The target was single strand binding protein, which coats and protects single-stranded DNA. Its binding site spanned several strands, their adjoining loops and a helix, and was rich in charged side chains.

Target sequence: MNKVILMGRLTRDPELRYTSGENSMAVARYTLAIDRAVKKQGEQSADFINCVAFSKAAEFAEKYFRQGMRVLVSGRLQTAKEKIQKEQVIIVQVWMQMDL

Starting antibody Fv: VH: EVQLVQSGAEVKKPGESLKISCKGSGYTFTKYRIGWVRQMPGKGLEWMGMINPKVSKPYYSEKFKVQVTISADKSISTAYLQWSSLKASDTAMYYCARNIRTNPLVLRYWGQGTLVTVSS VL: DIVMTQTPLSLSVTPGQPASISCRSSQSLDDDWFEGNLHWYLQKPGQSPQLLIYEISNRASGVPDRFSGSGSGTDFTLKISRVEAEDVGVYYCMQGRSRRATFGQGTKVEIK

Co-folded model of the target and the binder:
């Protein structure tokens, strides 16, 4: 089973692009700031989790998500190479709920 | 071929309403956005906003958010820019533009422009 | 809103000489997820604007290879390796993030 549930605030508005080719698909990316339960002096107070959404979920995120908004998302962990060819773990968003 | 054809020049008086149009052809209208750009006489380009016609969702720059309404009618592949009450300062050339496939904010195809003149 | 500042605002160039236009944003345009939130347009006298460079460094179809774009963060540059008479007009940078865009003020390029 690979399931993640996160509640946090968008660090900025999502970015949206479409894949090239005949089966063009929306891709939206954003980052959630998730407060840590225990704050230690000299350490950051939040975890910053990169998320990606595809197709209808991407268009929904681009349409409605905005900086500072608190959202609830669920999805799966996925290893991926991102922009500078670093391997990292990202959340592939499947479901979301805004403004709880 | 992709074409954007805008409605003709308008001469108006302050306080009048206006709706100008941009008709797209040669592509699937709902797969792309239409952006609107103002150019005041002798001045530079200003991004006003855009519309996603698939869901009729407009996006505005802060400057134009309350000054204009951006809309679309996908059944006739047409986007609109409208004012409820024109001011002399609305005198400008207005362009519509369509994005490239992969990036909604990269304006590839441009209309010919609609000159709007507002004077007493 | 992100403010885009171009320098110079006017440029007079001898034919065959290089030209360079700077564009600075009020906020970083870096994006860990996607390349290129900075684009360049040319408006020739009496014409509609045309896309010149998109996503920092990609030339639009039909744009000669004497045009190149570069930059990151807040600083971006358009270079013309050899200015020709057909290159006269006003050059605009534009930032494009997710659902908002902003043009720079424009740089008028003329031939001496």
């Amino acid at each position: 089973m690979n399931k993640v549930i996160l509640m946090g605030r968008l660090t900025r508005d999502p970015e949206l692009r479409y894949t090239s080719g005949e089966n063009s698909m929306a891709v939206a990316r954003y980052t959630l700031a998730i407060d840590r339960a225990v704050k230690k002096q000299g350490e950051q107070s939040a975890d910053f989790i990169n998320c990606v959404a595809f197709s209808k979920a991407a268009e929904f995120a681009e349409k409605y998500f905005r900086q500072g908004m608190r959202v609830l998302v669920s999805g799966r962990l996925q290893t991926a190479k991102e922009k500078i060819q670093k391997e990292q773990v990202i959340i592939v968003q499947v479901w979301m709920q805004m403004d709880l | 071929e992709v074409q954007l054809v805008q409605s003709g020049a308008e001469v108006k008086k302050p306080g009048e309403s206006l709706k100008i149009s941009c008709k797209g052809s040669g592509y699937t209208f709902t797969k792309y956005r239409i952006g609107w750009v103002r150019q005041m006489p002798g001045k530079g380009l200003e991004w006003m906003g855009m519309i996603n016609p698939k869901v009729s969702k407009p996006y505005y720059s802060e400057k134009f958010k309350v000054q204009v309404t951006i809309s679309a009618d996908k059944s006739i592949s047409t986007a609109y820019l409208q004012w409820s009450s024109l001011k002399a300062s609305d005198t400008a050339m207005y362009y519509c533009a369509r994005n490239i496939r992969t990036n909604p904010l990269v304006l590839r195809y441009w209309g010919q422009g609609t000159l709007v003149t507002v004077s007493s | 809103d992100i403010v885009m500042t171009q320098t110079p605002l006017s440029l007079s160039v001898t034919p065959g000489q290089p030209a360079s236009i700077s564009c600075r944003s009020s906020q970083s345009l870096d994006d860990d997820w996607f390349e290129g939130n900075l684009h360049w347009y040319l408006q020739k006298p009496g014409q509609s604007p045309q896309l010149l460079i998109y996503e920092i460094s990609n030339r639009a179809s039909g744009v000669p290879d004497r045009f190149s774009g570069s930059g990151s963060g807040t600083d971006f540059t358009l270079k013309i390796s050899r200015v020709e008479a057909e290159d006269v007009g006003v050059y605009y940078c534009m930032q494009g993030r997710s659902r908002r865009a902003t043009f720079g003020q424009g740089t008028k390029v003329e031939i001496k």

Numbering runs sequentially along each chain rather than following an antibody scheme. Binder residues are marked VH or VL, and unmarked residues belong to the target. All structures and shifts in binding came from computation, not experiment.

At the start, VH met Glu62 and Lys63 on the helix and laid CDR-H3 along Leu16 to Ser20. VL gathered around Arg12, Glu15, Arg17 and Arg29.

The first variant combined VH R33I and VH T102N, and predicted affinity was far lower. VH Arg33 had formed a salt bridge with Glu62, which isoleucine cannot do, while VH Thr102 had made a backbone hydrogen bond with Tyr18 and rested against Ser20. The model could not place the variant reliably, so its contacts were unknown.

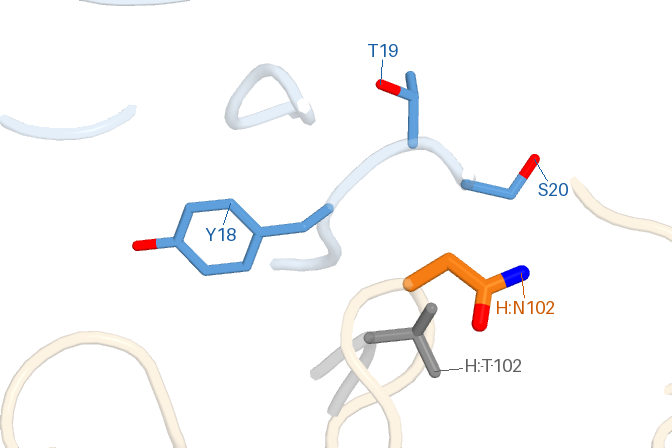
VH T102N beside Tyr18, Thr19 and Ser20, with the old side chain gray, the new one orange and target residues blue. Here and below, any dashes link polar atoms that lie close in one sampled model; the text goes by what most predictions agree on, which may be fewer bonds.

VL W33E with VL E35Y made binding less likely, by the model. VL Trp33 had covered Arg12, Glu15 and Arg29 to Thr31, and the backbone of VL Glu35 had hydrogen-bonded to Arg17. No dependable structure emerged, but trading a broad ring for a negative charge near Glu15 was a plausible cost.

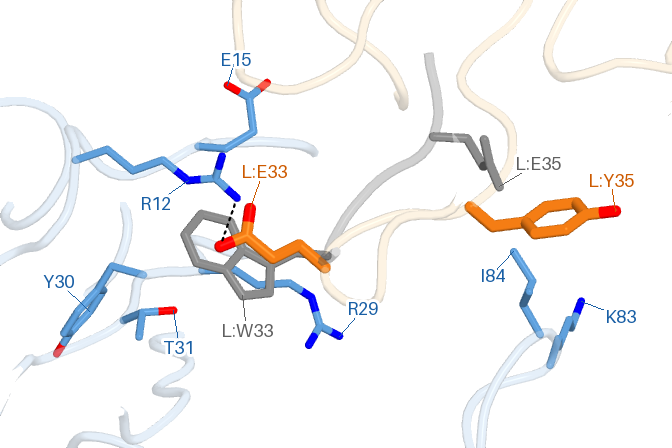
VL W33E and E35Y with target residues including Arg12, Glu15 and Arg29.

Predicted affinity was lower for VH R33H, VL W33D and VL F34N together. These swaps removed the arginine paired with Glu62 and two neighbouring rings, including VL Phe34, which had lain across Glu15 to Arg17, Val27 and Arg29. Small polar replacements probably buried less surface, though their placement was uncertain.

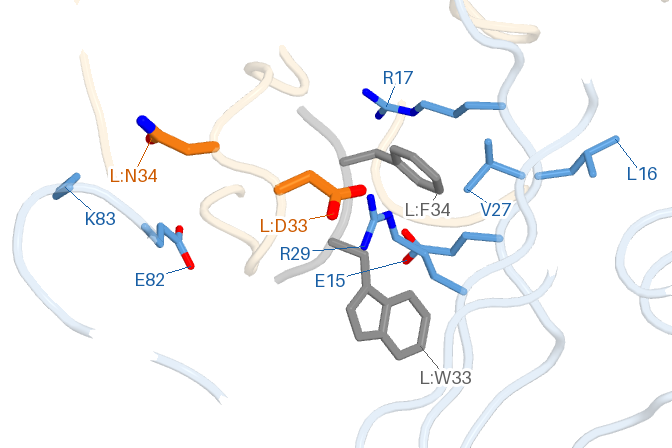
VL W33D and F34N with Glu15 to Arg17, Val27 and Arg29.

With VH T102F and VL W33N, the design was far less likely to bind, by the model. One swap put a bulky ring where threonine had fitted beside Tyr18 and Ser20, and the other took the ring off Arg29 and its neighbours. Either could have hurt, and no trustworthy complex was available to inspect.

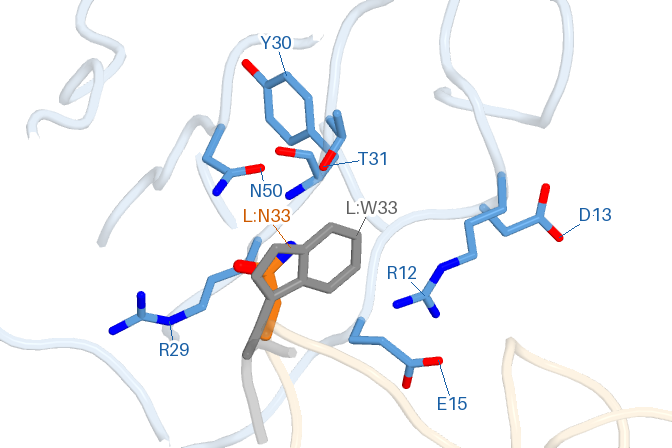
VL W33N laid onto the earlier design's pose, near Arg12, Glu15, Arg29 and Asn50.

VH V55F and VL S98N gave higher predicted affinity. VH Val55 had only grazed Lys63, whereas phenylalanine lay against both Glu59 and Lys63. VL Asn98 kept serine's backbone hydrogen bond to Glu15 and added contact with Arg12, while VH Asn52 and VH Lys57 gained hydrogen bonds to the helix. Fuller coverage at either location may have helped, and both swaps were carried forward.

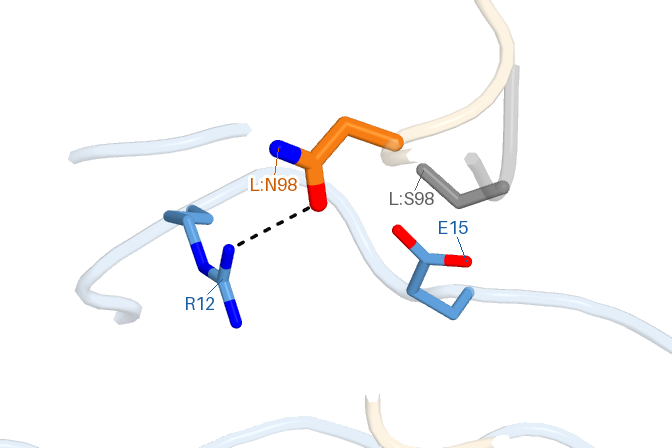
VL S98N beside Arg12 and Glu15, with the old binder laid onto the new pose.

Against this best design so far, VH K57W with VH R101F lowered predicted affinity. VH Lys57 had hydrogen-bonded to the backbone of Lys63, and VH Arg101 to Ser24. The new rings still touched those residues but made neither bond, suggesting that packing did not repay the lost polar contacts.

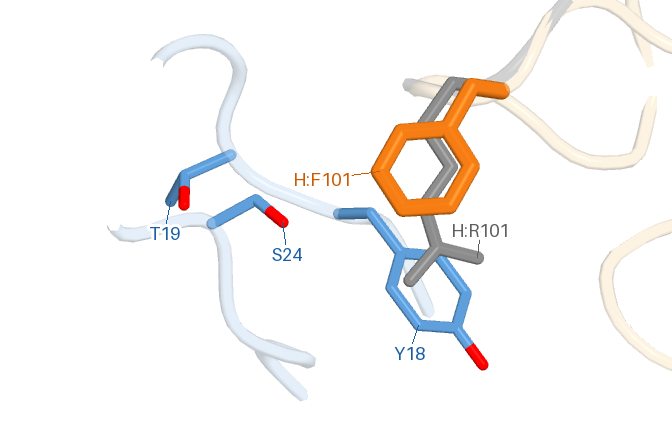
VH R101F with Tyr18, Thr19 and Ser24.

A variant carrying VH R33Y, VL W33F and VL E35P was more likely to bind, by the model. VH Tyr33 preserved arginine's packing and hydrogen bond with Tyr18, and replaced the Glu62 salt bridge with a hydrogen bond, so a positive charge seemed unnecessary there. VL Phe33 kept a ring against Arg29 and added a backbone hydrogen bond with it. VL Glu35 had by then been only marginally involved, and proline made no lasting contact. Nearby, VL Asp32 gained a salt bridge with Arg12. All three swaps were kept, their individual shares unknown.

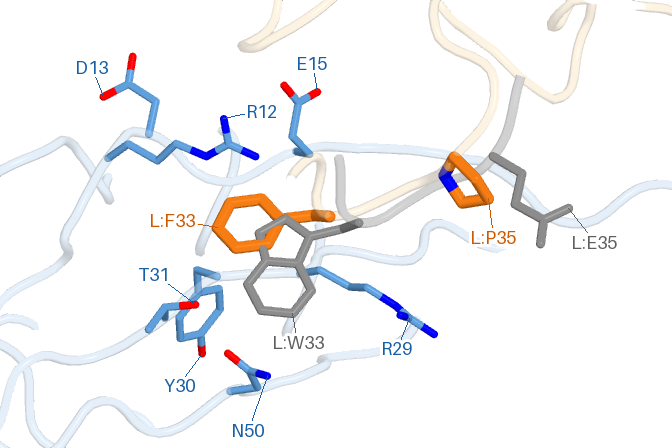
VL W33F and E35P with Arg12, Glu15, Arg29 to Thr31 and Asn50.

VH R101S plus VL R99Y left predicted affinity about unchanged. Serine gave up the Ser24 hydrogen bond and most contact with Tyr18. Tyrosine lost arginine's bonds to Asp13 and Pro14 but stayed against Glu15 and Leu16. Gains elsewhere, including a salt bridge from VL Asp31 to Arg29, may have compensated. Neither swap was retained.

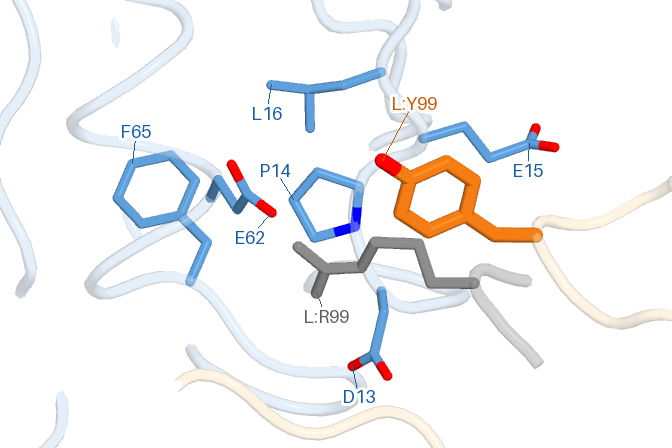
VL R99Y with Asp13 to Leu16, Glu62 and Phe65.

The model rated VH K54A, VL G96P and VL R97Y together as less likely to bind. Alanine removed the salt bridge from VH Lys54 to Glu59. VL Pro96, like glycine, hardly reached Glu15, and VL Tyr97 removed a positive charge near Arg12 but made little contact. The missing bridge may have mattered, as may VH Tyr33 losing its hold on Tyr18.

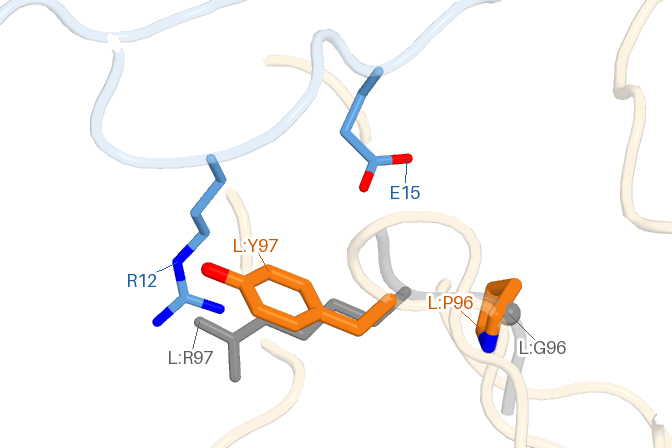
VL R97Y and G96P beside Arg12 and Glu15.

Pairing VL F34W with VL N37D gave lower predicted affinity. Although larger, tryptophan touched fewer residues, keeping Arg17, Val27 and Arg29 but losing Glu15 and Leu16. Aspartate turned a hydrogen bond with Arg17 into a salt bridge, while VH Tyr33 again parted from Tyr18. A favourable charge pair apparently could not make up for a poorer fit.

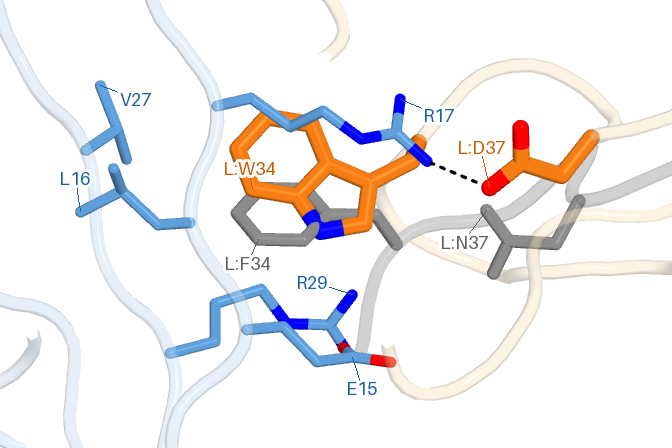
VL F34W and N37D with Glu15 to Arg17, Val27 and Arg29.

For VH K54F, VL N98A and VL R99W, predicted affinity was far lower. The original side chains had supplied salt bridges to Glu59 and Asp13 and a hydrogen bond to Arg12. Their largely nonpolar replacements probably suited these charged partners poorly, although the model settled on no reliable arrangement.

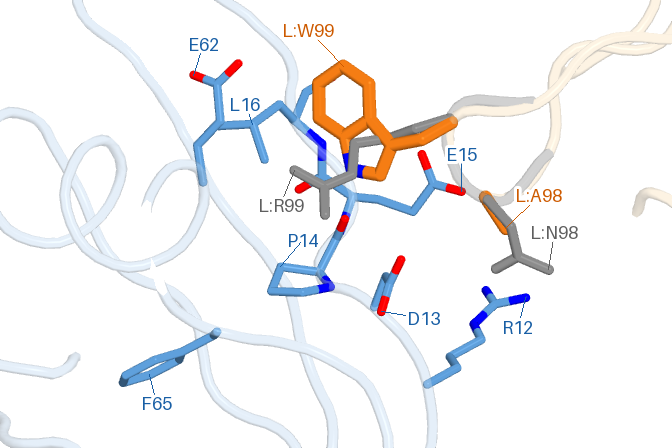
VL R99W and N98A laid onto the earlier design's pose, near Arg12 to Leu16.

VL D32P and VL R99N raised predicted affinity. Proline gave up aspartate's salt bridge with Arg12 and only brushed Lys83. Asparagine lost the Asp13 bridge but kept the hydrogen bond to the Pro14 backbone and sat against Glu15. Elsewhere, VL Asp31 paired with Arg29 and VH Lys57 bonded to the Glu62 backbone, while VL Phe33 lost some contacts. This mixed exchange did not clearly explain the gain, though proline may have steadied its loop. Both swaps joined the best design so far.

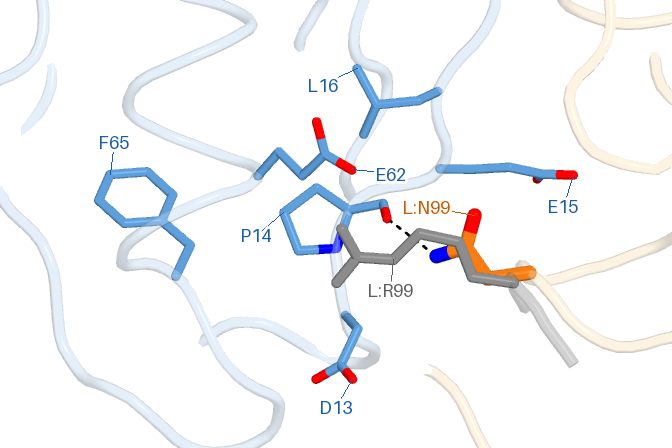
VL R99N with Asp13 to Leu16, Glu62 and Phe65.

Binding became less likely, by the model, with VH N52T and VH Y59H. Both original residues had hydrogen-bonded to Glu62; histidine still did, but threonine merely touched it. VH Tyr33 also lost Tyr18, suggesting that this cluster depended on precise side-chain geometry.

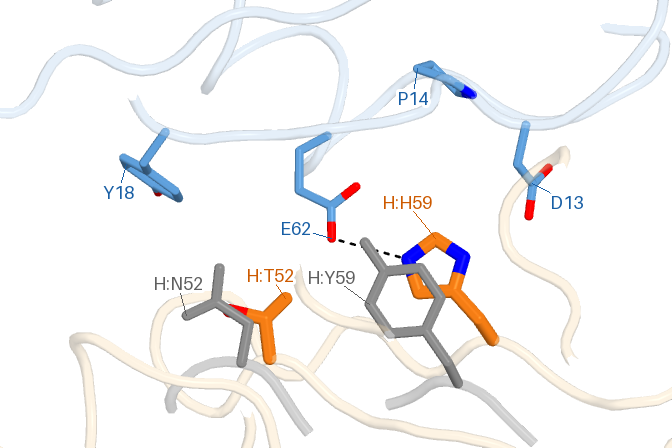
VH Y59H and N52T with Asp13, Pro14, Tyr18 and Glu62.

VH K57I with the reversal VL P32D made little difference to predicted affinity. Isoleucine exchanged the bond to the Glu62 backbone for packing against Glu62 and Lys63. The restored aspartate lay near the like-charged Glu87 instead of returning to Arg12. The proline thus seemed dispensable, unless isoleucine masked its loss. The best design so far stood.

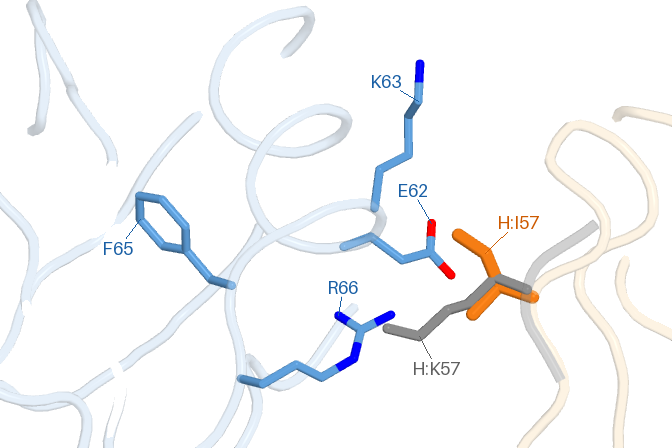
VH K57I with Glu62, Lys63, Phe65 and Arg66.

Predicted affinity fell with VL D31Y and VL N98P. VL Asp31 had bridged to Arg29 despite lying near Glu15, whereas tyrosine found no stable partner. Proline, which lacks a backbone NH, touched Glu15 without asparagine's backbone hydrogen bond. Either loss could have been responsible.

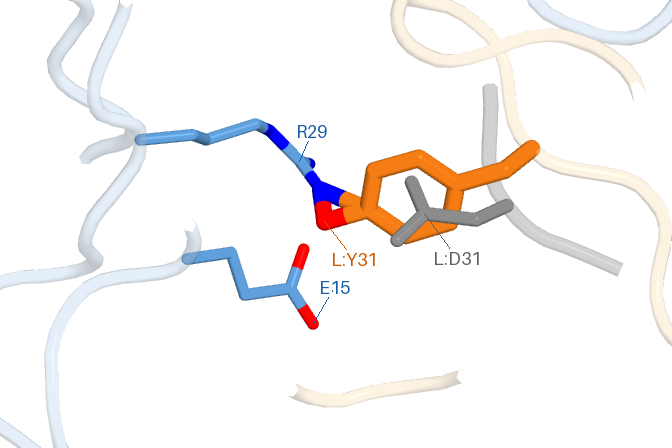
VL D31Y with Glu15 and Arg29.

Combining VH T102Y and VL F34N made binding far less likely, by the model. VH Tyr102 lost threonine's backbone pairing with Tyr18 and only skimmed the target. VL Asn34 hydrogen-bonded to Glu15 and Arg17 but abandoned Val27 and Arg29, and VH Tyr33 lost Tyr18 as well. The new bonds appeared insufficient to replace the close fit along the strands.

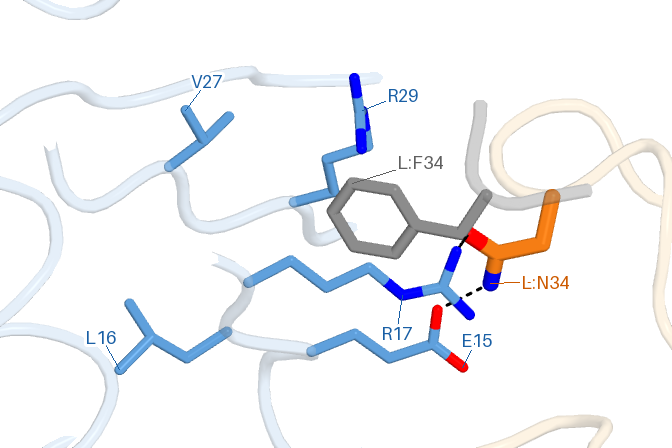
VL F34N with Glu15 to Arg17, Val27 and Arg29.

The best design overall carried VH R33Y and V55F with VL D32P, W33F, E35P, S98N and R99N. Its predicted affinity was far higher than the starting design's, and its interface was modelled with confidence.

Final sequence: VH: EVQLVQSGAEVKKPGESLKISCKGSGYTFTKYYIGWVRQMPGKGLEWMGMINPKFSKPYYSEKFKVQVTISADKSISTAYLQWSSLKASDTAMYYCARNIRTNPLVLRYWGQGTLVTVSS VL: DIVMTQTPLSLSVTPGQPASISCRSSQSLDDPFFPGNLHWYLQKPGQSPQLLIYEISNRASGVPDRFSGSGSGTDFTLKISRVEAEDVGVYYCMQGRNNRATFGQGTKVEIK

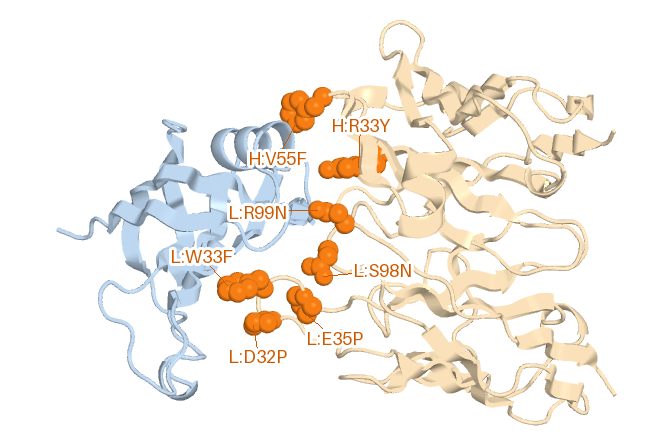
The whole final complex, with the target pale blue, the binder pale orange and side chains that differ from the start as orange spheres.

The predictions favoured a binder that held both helix and strands, though swaps always came in groups, so each position's preference remains an inference. At the helix, they favoured hydrogen-bonding side chains around Glu62 (VH Tyr33, VH Asn52 and VH Tyr59), a positive VH Lys54 facing Glu59, and an aromatic VH Phe55. Along the strands, they favoured a compact VH Thr102 paired with the Tyr18 backbone, with VH Tyr33 also holding that residue, and phenylalanines at VL 33 and 34 over Arg29 and its neighbours. Modest polar side chains completed the interface: VL Asp31 for Arg29, VL Asn37 for Arg17, and VL Asn98 and VL Asn99 for Glu15 and Pro14.

The model's results argued against small polar or acidic replacements for the two VL rings, bulky rings at VH 102, and stripping away the partners of Glu59, Glu62 or Arg29. Even on this charged surface, they suggested that some salt bridges could be given up when hydrogen bonds and close packing remained.